Tuning a nanobody against a HigA antitoxin

The target is a HigA family addiction module antidote protein from Pseudomonadota, the antitoxin half of a bacterial toxin–antitoxin pair. The site is a mostly helical patch mixing greasy and charged side chains.

Target sequence: MHMHNPAHPGEILKDWLDDLDQTIAGFADRIDVSRTTMSKIINGHSRVTADVDLRLAAALGTTEGYWLRIQTQRDLWEAKQQARPNIQRLALAA

Starting nanobody: EVQLVESGGGVVQPGGSLRLSCVASRITFEDFVMAWYRQTPGNQRDWLATIFMLGTTYYADSVKGRFTVSRDNAKNTVYLQMNSLRPEDTALYYCRDKPYDYWGQGTLVTVSS

Computed backbone of the complex, before any changes:
């Protein structure tokens, strides 16, 4: 078993499409997303939107929100790789 | 840290059947997309089948109709039912956690007389 850094959504999607013998352009056409938009998502130049997530869920059988959760996990991981300020838990008077 | 453990490999006669298992630990299994691959010496790993969260399955042409992938979310387990086995199916079989690119160690299947 190999341990890897979390991949962002575009990398994961490209890997899945390669296994399924689907081109980026052909798959974009299938889900009625522009080829430019799909390419930008796959290359990491655009984020996955809720609309695209729902289109991917319909086409592939992922649960709704799956791609957004992957994106969020990657974003949080990336932010944690940076120095973080020391922020105190909010304390409220009883 | 996901751990994947394949099992169920062995020696079987041509025309026989085997059921491989892949048990996953330390993940939310509902977001688990599993794929099966196999590898012979000196070759790349060949994709065989993928199963998505809602049960949708896809198969490589070389195994379509003979292999069936399924999942049991309660057991965090994905299965590969292999029927009508042929000598060319002899390989080391791997499961892979697609979202996070985790691989198991493999289970050996030998199909010979």
């Amino acid at each position: 078993m190999h341990m890897h850094n979390p991949a962002h959504p575009g990398e994961i999607l490209k890997d899945w499409l390669d296994d399924l013998d689907q081109t980026i352009a052909g798959f974009a056409d299938r889900i009625d997303v522009s080829r430019t938009t799909m390419s930008k998502i796959i290359n990491g130049h655009s984020r996955v939107t809720a609309d695209v997530d729902l289109r991917l869920a319909a086409a592939l059988g992922t649960t709704e929100g799956y791609w957004l959760r992957i994106q969020t996990q990657r974003d949080l991981w990336e932010a944690k790789q940076q120095a973080r300020p020391n922020i105190q838990r909010l304390a409220l008077a009883a | 840290e996901v751990q994947l453990v394949e099992s169920g490999g062995g020696v079987v006669q041509p025309g026989g059947s085997l059921r491989l298992s892949c048990v996953a630990s330390r993940i939310t299994f509902e977001d688990f997309v599993m794929a099966w691959y196999r590898q012979t010496p000196g070759n790349q790993r060949d994709w065989l089948a993928t199963i998505f969260m809602l049960g949708t399955t896809y198969y490589a042409d070389s195994v379509k109709g003979r292999f069936t992938v399924s999942r049991d979310n309660a057991k965090n387990t994905v299965y590969l039912q292999m029927n009508s086995l042929r000598p060319e199916d002899t390989a080391l079989y791997y499961c892979r956690d697609k979202p996070y690119d985790y691989w198991g160690q493999g289970t050996l299947v030998t199909v010979s007389s």

Both chains are numbered sequentially, without an antibody numbering scheme. The structures and binding effects here all come from computation and would need testing at the bench.

At the start, the nanobody's Val33, Phe52, Lys98 and Pro99 surround the target's Trp16. Its Arg96 and Lys98 pair with the target's Asp15, and Lys98 also reaches Asp19. Its CDR2 loop lies along the target's Gly61–Thr63 loop. This design is our first lead, and each candidate is built on the current lead and compared with it.

The first candidate changes Asp31 to Tyr in CDR1 and is predicted to bind more weakly. The aspartate packs against the target's Tyr66 and forms a salt bridge with Arg69. Tyrosine has no charge to offer Arg69 and only grazes Tyr66, which probably explains the loss.

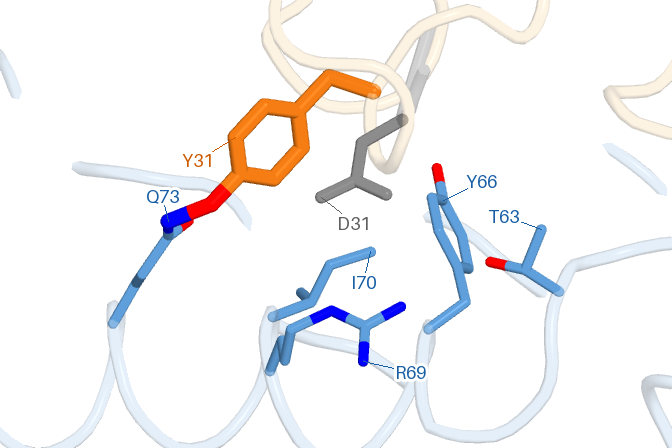
Asp31 to Tyr near the target's Tyr66 and Arg69, with the old side chain gray, the new one orange and target residues blue. In every panel, a dashed line is a polar contact in that particular model; the text counts only contacts that most of the models share.

Pairing Asp31 to Tyr with Lys98 to Ile in CDR3 is predicted to diminish binding sharply. The complex cannot be modelled with confidence, so the new contacts are unknown. The drop exceeds that from Tyr31 alone, plausibly because isoleucine cannot replace the lysine's salt bridges to the target's Asp15 and Asp19.

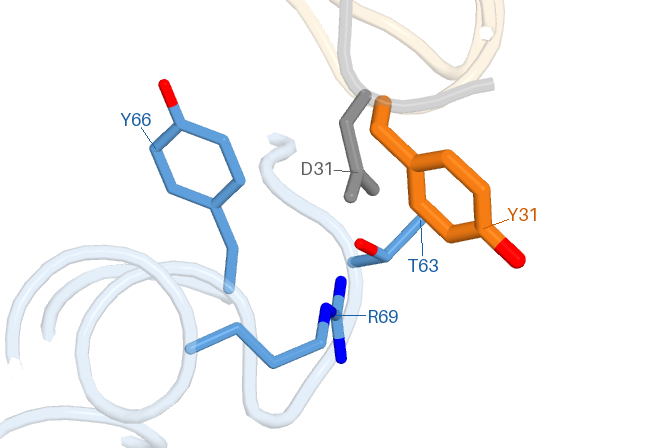
Asp31 to Tyr, overlaid on the earlier design's pose, near the target's Tyr66 and Arg69.

Lys98 to Val with Asp101 to Thr, both in CDR3, is predicted to destabilize the complex. Valine packs on the target's Ile12 and Trp16 but gives up both salt bridges, and the nanobody's Pro99 slips off Trp16. Position 101 goes from no steady contact to brushing the target's Ala7. Greasy packing seems a poor trade for the charge.

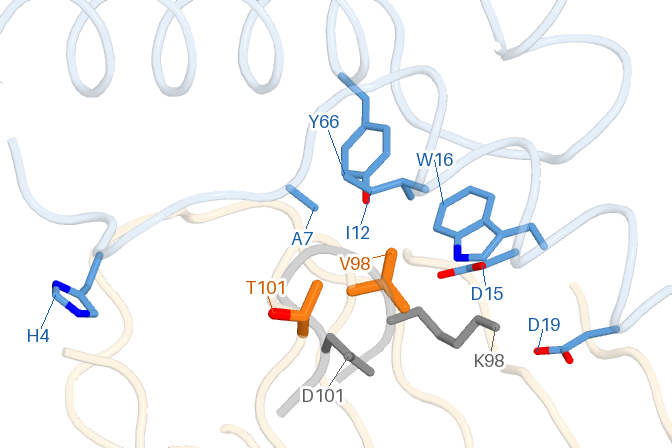
Lys98 to Val and Asp101 to Thr, with the target's Ala7, Ile12, Asp15, Trp16 and Asp19.

With Phe52 to Trp in CDR2 and Asp101 to Gly, the nanobody is predicted to bind far more weakly. No reliable pose emerges. Phe52 sits against the target's Trp16, Leu60 and Thr62, where a larger ring may not fit, though glycine could also loosen CDR3.

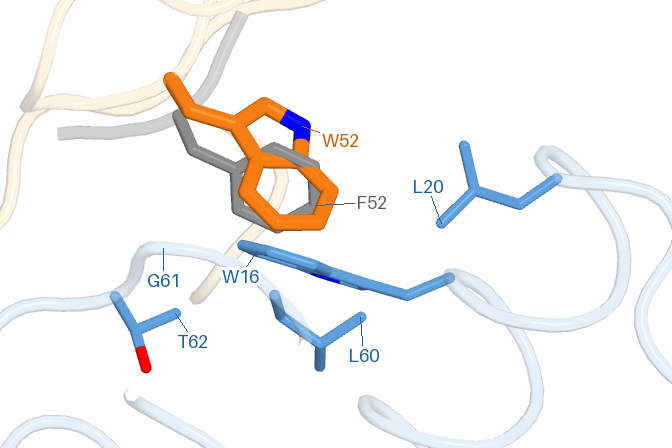
Phe52 to Trp beside the target's Trp16, Leu60 and Thr62.

Met53 to Gln in CDR2, together with Asp101 to Ser, leaves predicted binding about the same. Glutamine rests on the target's Thr62, Thr63 and Tyr66 as methionine does, and position 101 stays out of contact. The nanobody's Phe52 picks up the target's Gly61, while Asp31 and Pro99 lose some packing. The starting design remains the lead.

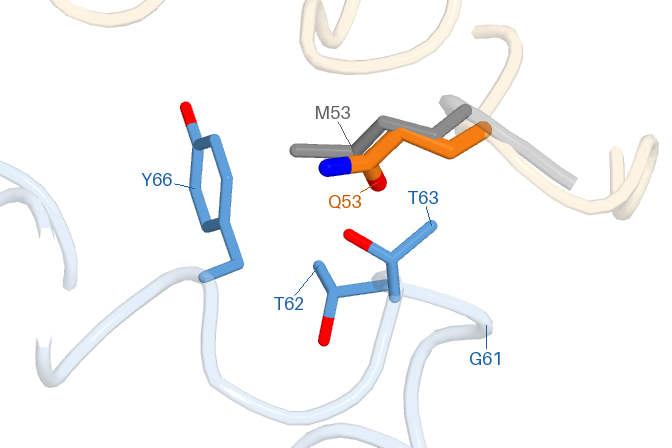
Met53 to Gln near the target's Thr62, Thr63 and Tyr66.

The next candidate combines Phe52 to Val and Tyr58 to Phe in CDR2, and is predicted to boost binding. Valine keeps the target's Trp16 and Thr62 and trades Leu60 for Gly61. Phe58 loses tyrosine's hydrogen bond to the target's Ala59 backbone but packs on Leu60 as well as Leu20. The nanobody's Val33 gains the target's Tyr66, while Met53 loses packing. A smaller residue at 52 may let its neighbors settle differently, but the two mutations share the credit. This becomes the current lead.

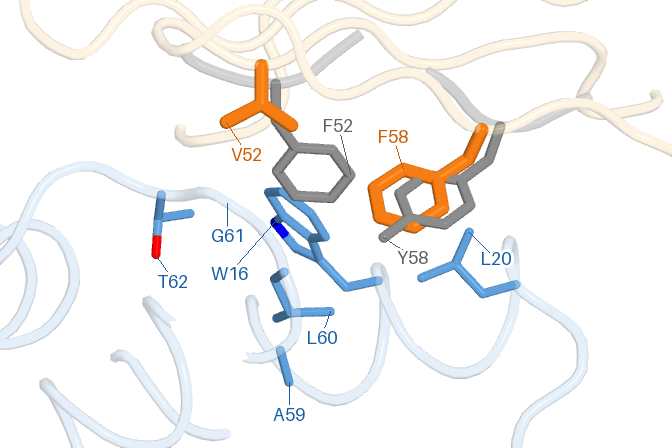
Phe52 to Val and Tyr58 to Phe, with the target's Trp16, Leu20, Leu60 and Gly61.

In CDR1, Asp31 to Asn plus Val33 to Tyr is predicted to destabilize the complex severely. Neutral asparagine loses the salt bridge to the target's Arg69 and hardly reaches Tyr66. Tyr33 keeps valine's contacts with the target's Trp16 and Tyr66 and adds a hydrogen bond to the Thr63 backbone, while the nanobody's Tyr100 leaves the target's Met1. Lost charge, added bulk or both could be responsible.

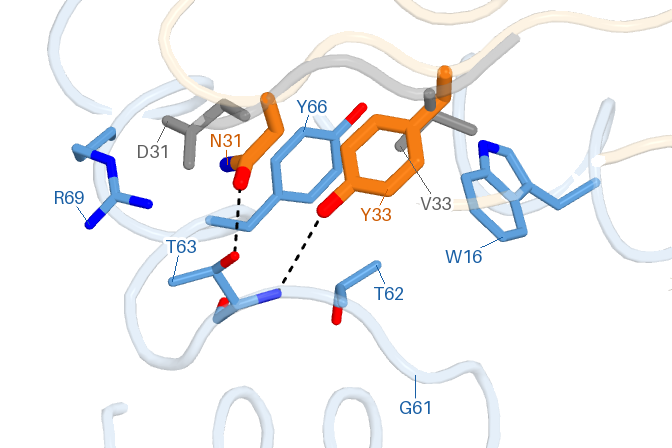
Val33 to Tyr and Asp31 to Asn, with the target's Trp16, Thr63, Tyr66 and Arg69.

Arg26 to Phe in CDR1, combined with Val52 to Phe, has no clear effect on predicted binding. Neither residue at 26 makes steady contact. Phe52 reclaims the target's Leu60 from Phe58, and Met53 regains its packing while Val33 leaves the target's Tyr66. The exchanges appear to cancel, and the lead keeps Val52.

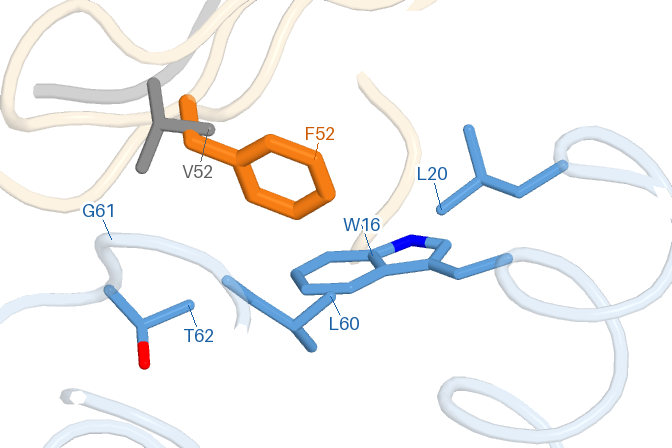
Val52 to Phe near the target's Trp16, Leu60 and Thr62.

Changing Pro99 to Leu in CDR3 is predicted to stabilize the complex. Proline packs on the target's Tyr66, whereas leucine meets Ile70, a natural hydrophobic partner. The nanobody's Met53 also picks up the target's Thr63. Leucine's longer reach or freer backbone may help the loop fit, and it is carried forward.

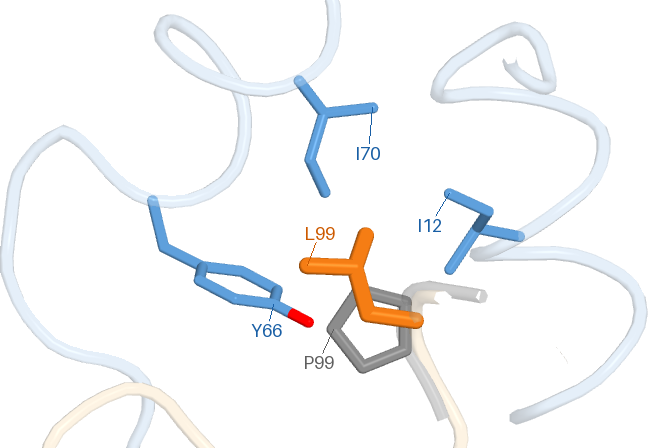
Pro99 to Leu beside the target's Tyr66 and Ile70.

A candidate carrying Phe32 to Ala in CDR1 and Met53 to Gln is predicted to bind more tightly. Position 32 has no steady target contact either way. Where methionine only packs around the target's Thr62, Thr63 and Tyr66, glutamine concentrates on Thr63, hydrogen bonding to its backbone and side chain. Gln53 made no such bonds earlier, so its value probably depends on its surroundings, possibly including Ala32. Both mutations join the lead.

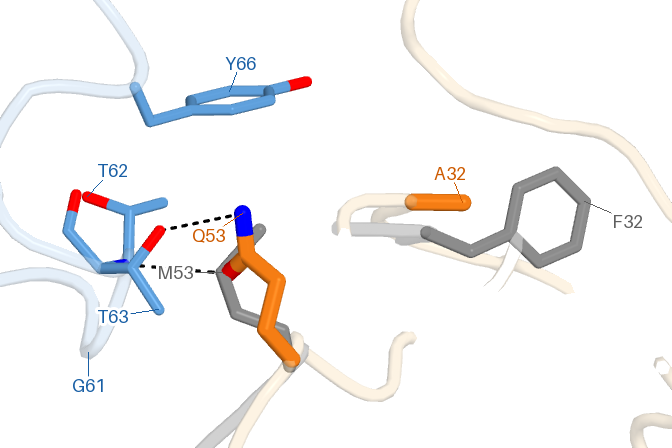
Met53 to Gln and Phe32 to Ala, with the target's Thr62, Thr63 and Tyr66.

Asp31 to His with Val33 to Trp is predicted to diminish binding greatly. Asp31 by now only skims the target's Tyr66 and Arg69, and histidine just brushes Tyr66. Trp33 adds the target's Trp67 to valine's contacts, but Gln53 loses its bond to the Thr63 backbone and Phe58 comes off Leu60. The big ring may be pushing CDR2 out of place, although His31 cannot be ruled out.

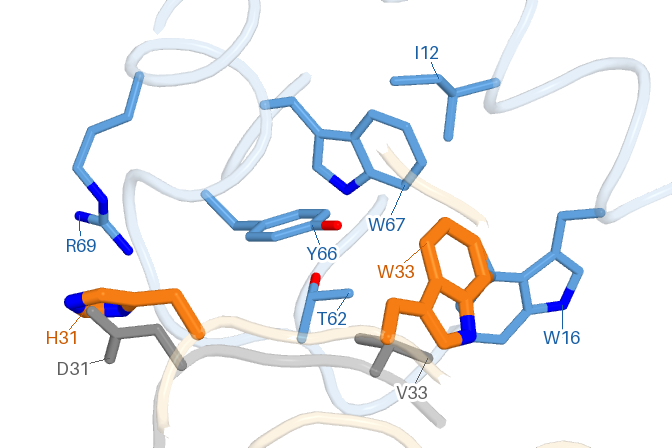
Val33 to Trp and Asp31 to His, with the target's Trp16, Tyr66, Trp67 and Arg69.

When Lys98 to Met accompanies Leu99 to Pro, the complex is predicted to be much less stable. Methionine keeps the packing on the target's Trp16 but loses both salt bridges. Proline still touches the target's Ile70, so that contact alone cannot explain leucine's earlier advantage. The nanobody's Tyr37 and Leu54 also lose packing on the target's Asp19 and Thr63, respectively. Both mutations probably contribute.

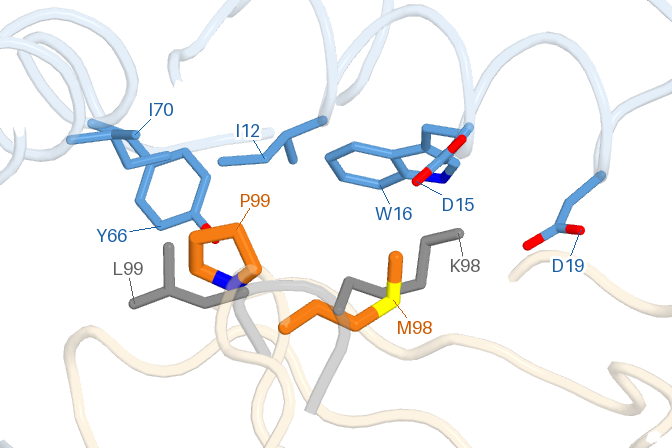
Lys98 to Met and Leu99 to Pro, with the target's Asp15, Trp16, Asp19 and Ile70.

Val52 to Phe, this time alone, is predicted to weaken binding. The ring adds the target's Leu60 and Thr62 to valine's Trp16 and Gly61, and Lys98 gains a backbone hydrogen bond with Trp16. However, Gln53 loses both bonds to the target's Thr63, and Val33 leaves Tyr66. The earlier swap had methionine at 53 and no such bonds to lose, which may be why it was tolerated.

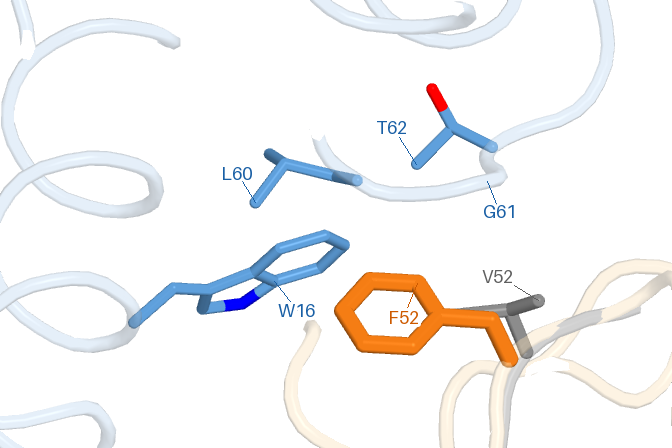
Val52 to Phe among the target's Trp16, Leu60, Gly61 and Thr62.

Predicted binding holds steady with Thr50 to Ile and Leu54 to Phe in CDR2. Isoleucine turns a glancing touch on the target's Trp16 into real packing, and phenylalanine rests on Thr63 as leucine does. Gln53 loses its bond to that threonine's side chain, perhaps offsetting the gain. Neither mutation is kept.

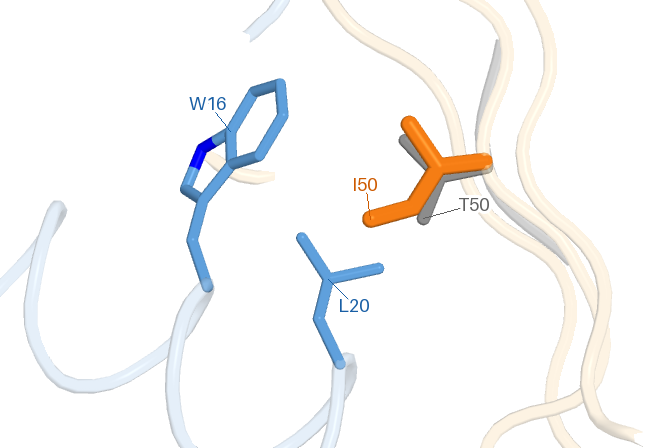
Thr50 to Ile near the target's Trp16 and Leu20.

Arg96 to Tyr and Asp101 to Ala, both in CDR3, are together predicted to diminish binding. Arginine forms a salt bridge with the target's Asp15, which tyrosine hardly reaches. Position 101 makes no steady contact before or after, so the missing positive charge is the likelier cause.

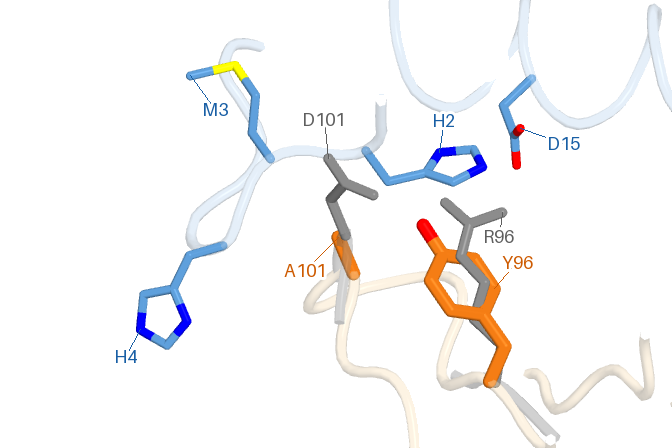
Arg96 to Tyr and Asp101 to Ala, with the target's His4 and Asp15.

Switching Tyr102 to Phe at the end of CDR3 makes little difference to predicted binding. Neither ring holds steady contact with the target, so the hydroxyl seems to have no job at the interface. The lead is unchanged.

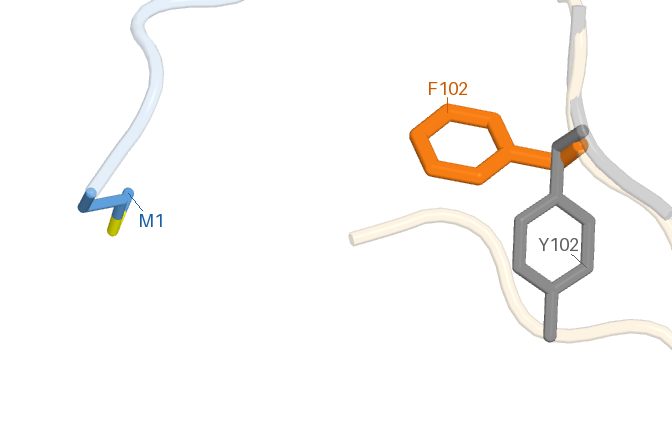
Tyr102 to Phe, with the target's Met1.

With Phe58 to Tyr, the nanobody is predicted to bind about as tightly as before. Tyrosine keeps the packing on the target's Leu20 and Leu60 and adds a hydrogen bond to the Leu60 backbone. That bond may only repay the cost of taking a hydroxyl out of water, and Phe58 stays.

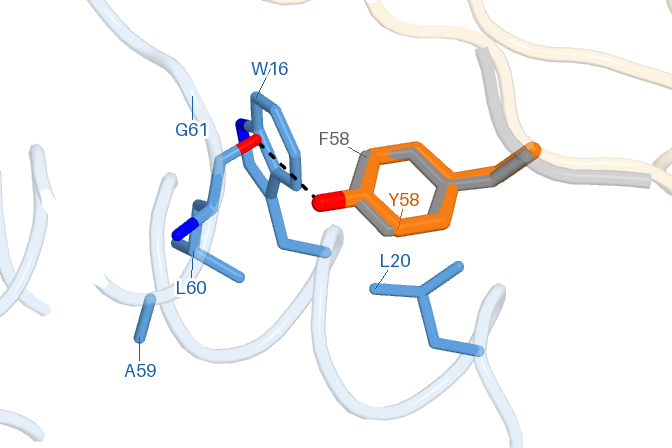
Phe58 to Tyr beside the target's Leu20 and Leu60.

The best design overall carries Phe32 to Ala, Phe52 to Val, Met53 to Gln, Tyr58 to Phe and Pro99 to Leu. It is predicted to bind far more tightly than the starting nanobody, with a confidently modelled interface.

Final nanobody: EVQLVESGGGVVQPGGSLRLSCVASRITFEDAVMAWYRQTPGNQRDWLATIVQLGTTFYADSVKGRFTVSRDNAKNTVYLQMNSLRPEDTALYYCRDKLYDYWGQGTLVTVSS

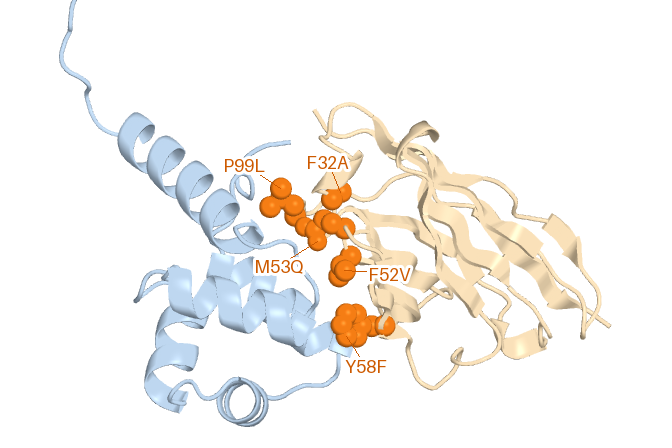
The whole final complex, with the target pale blue, the nanobody pale orange and side chains that differ from the start as orange spheres.

For this target, the predictions favor positive charge at nanobody positions 96 and 98, facing the target's Asp15 and Asp19. They favor compact hydrophobic residues, here valines, at 33 and 52 against the target's Trp16, and leucine at 99 near Ile70. Glutamine suits 53 when it can hydrogen bond to the target's Thr63, and either phenylalanine or tyrosine at 58 covers Leu20 and Leu60. The nanobody's framework Tyr37 and Trp47, never mutated here, complete the interface around the target's Asp19 and Leu20.

The predictions argue against neutralizing 96 or 98, returning proline to 99, or putting large rings at 33, or at 52 once Gln53 is bonded. Asp31 is also worth keeping, since every candidate that replaces it is predicted to bind more weakly, though its own contacts fade. Much of this evidence comes from paired mutations, but it repeatedly suggests that extra packing is not worth a lost salt bridge or a displaced neighbor.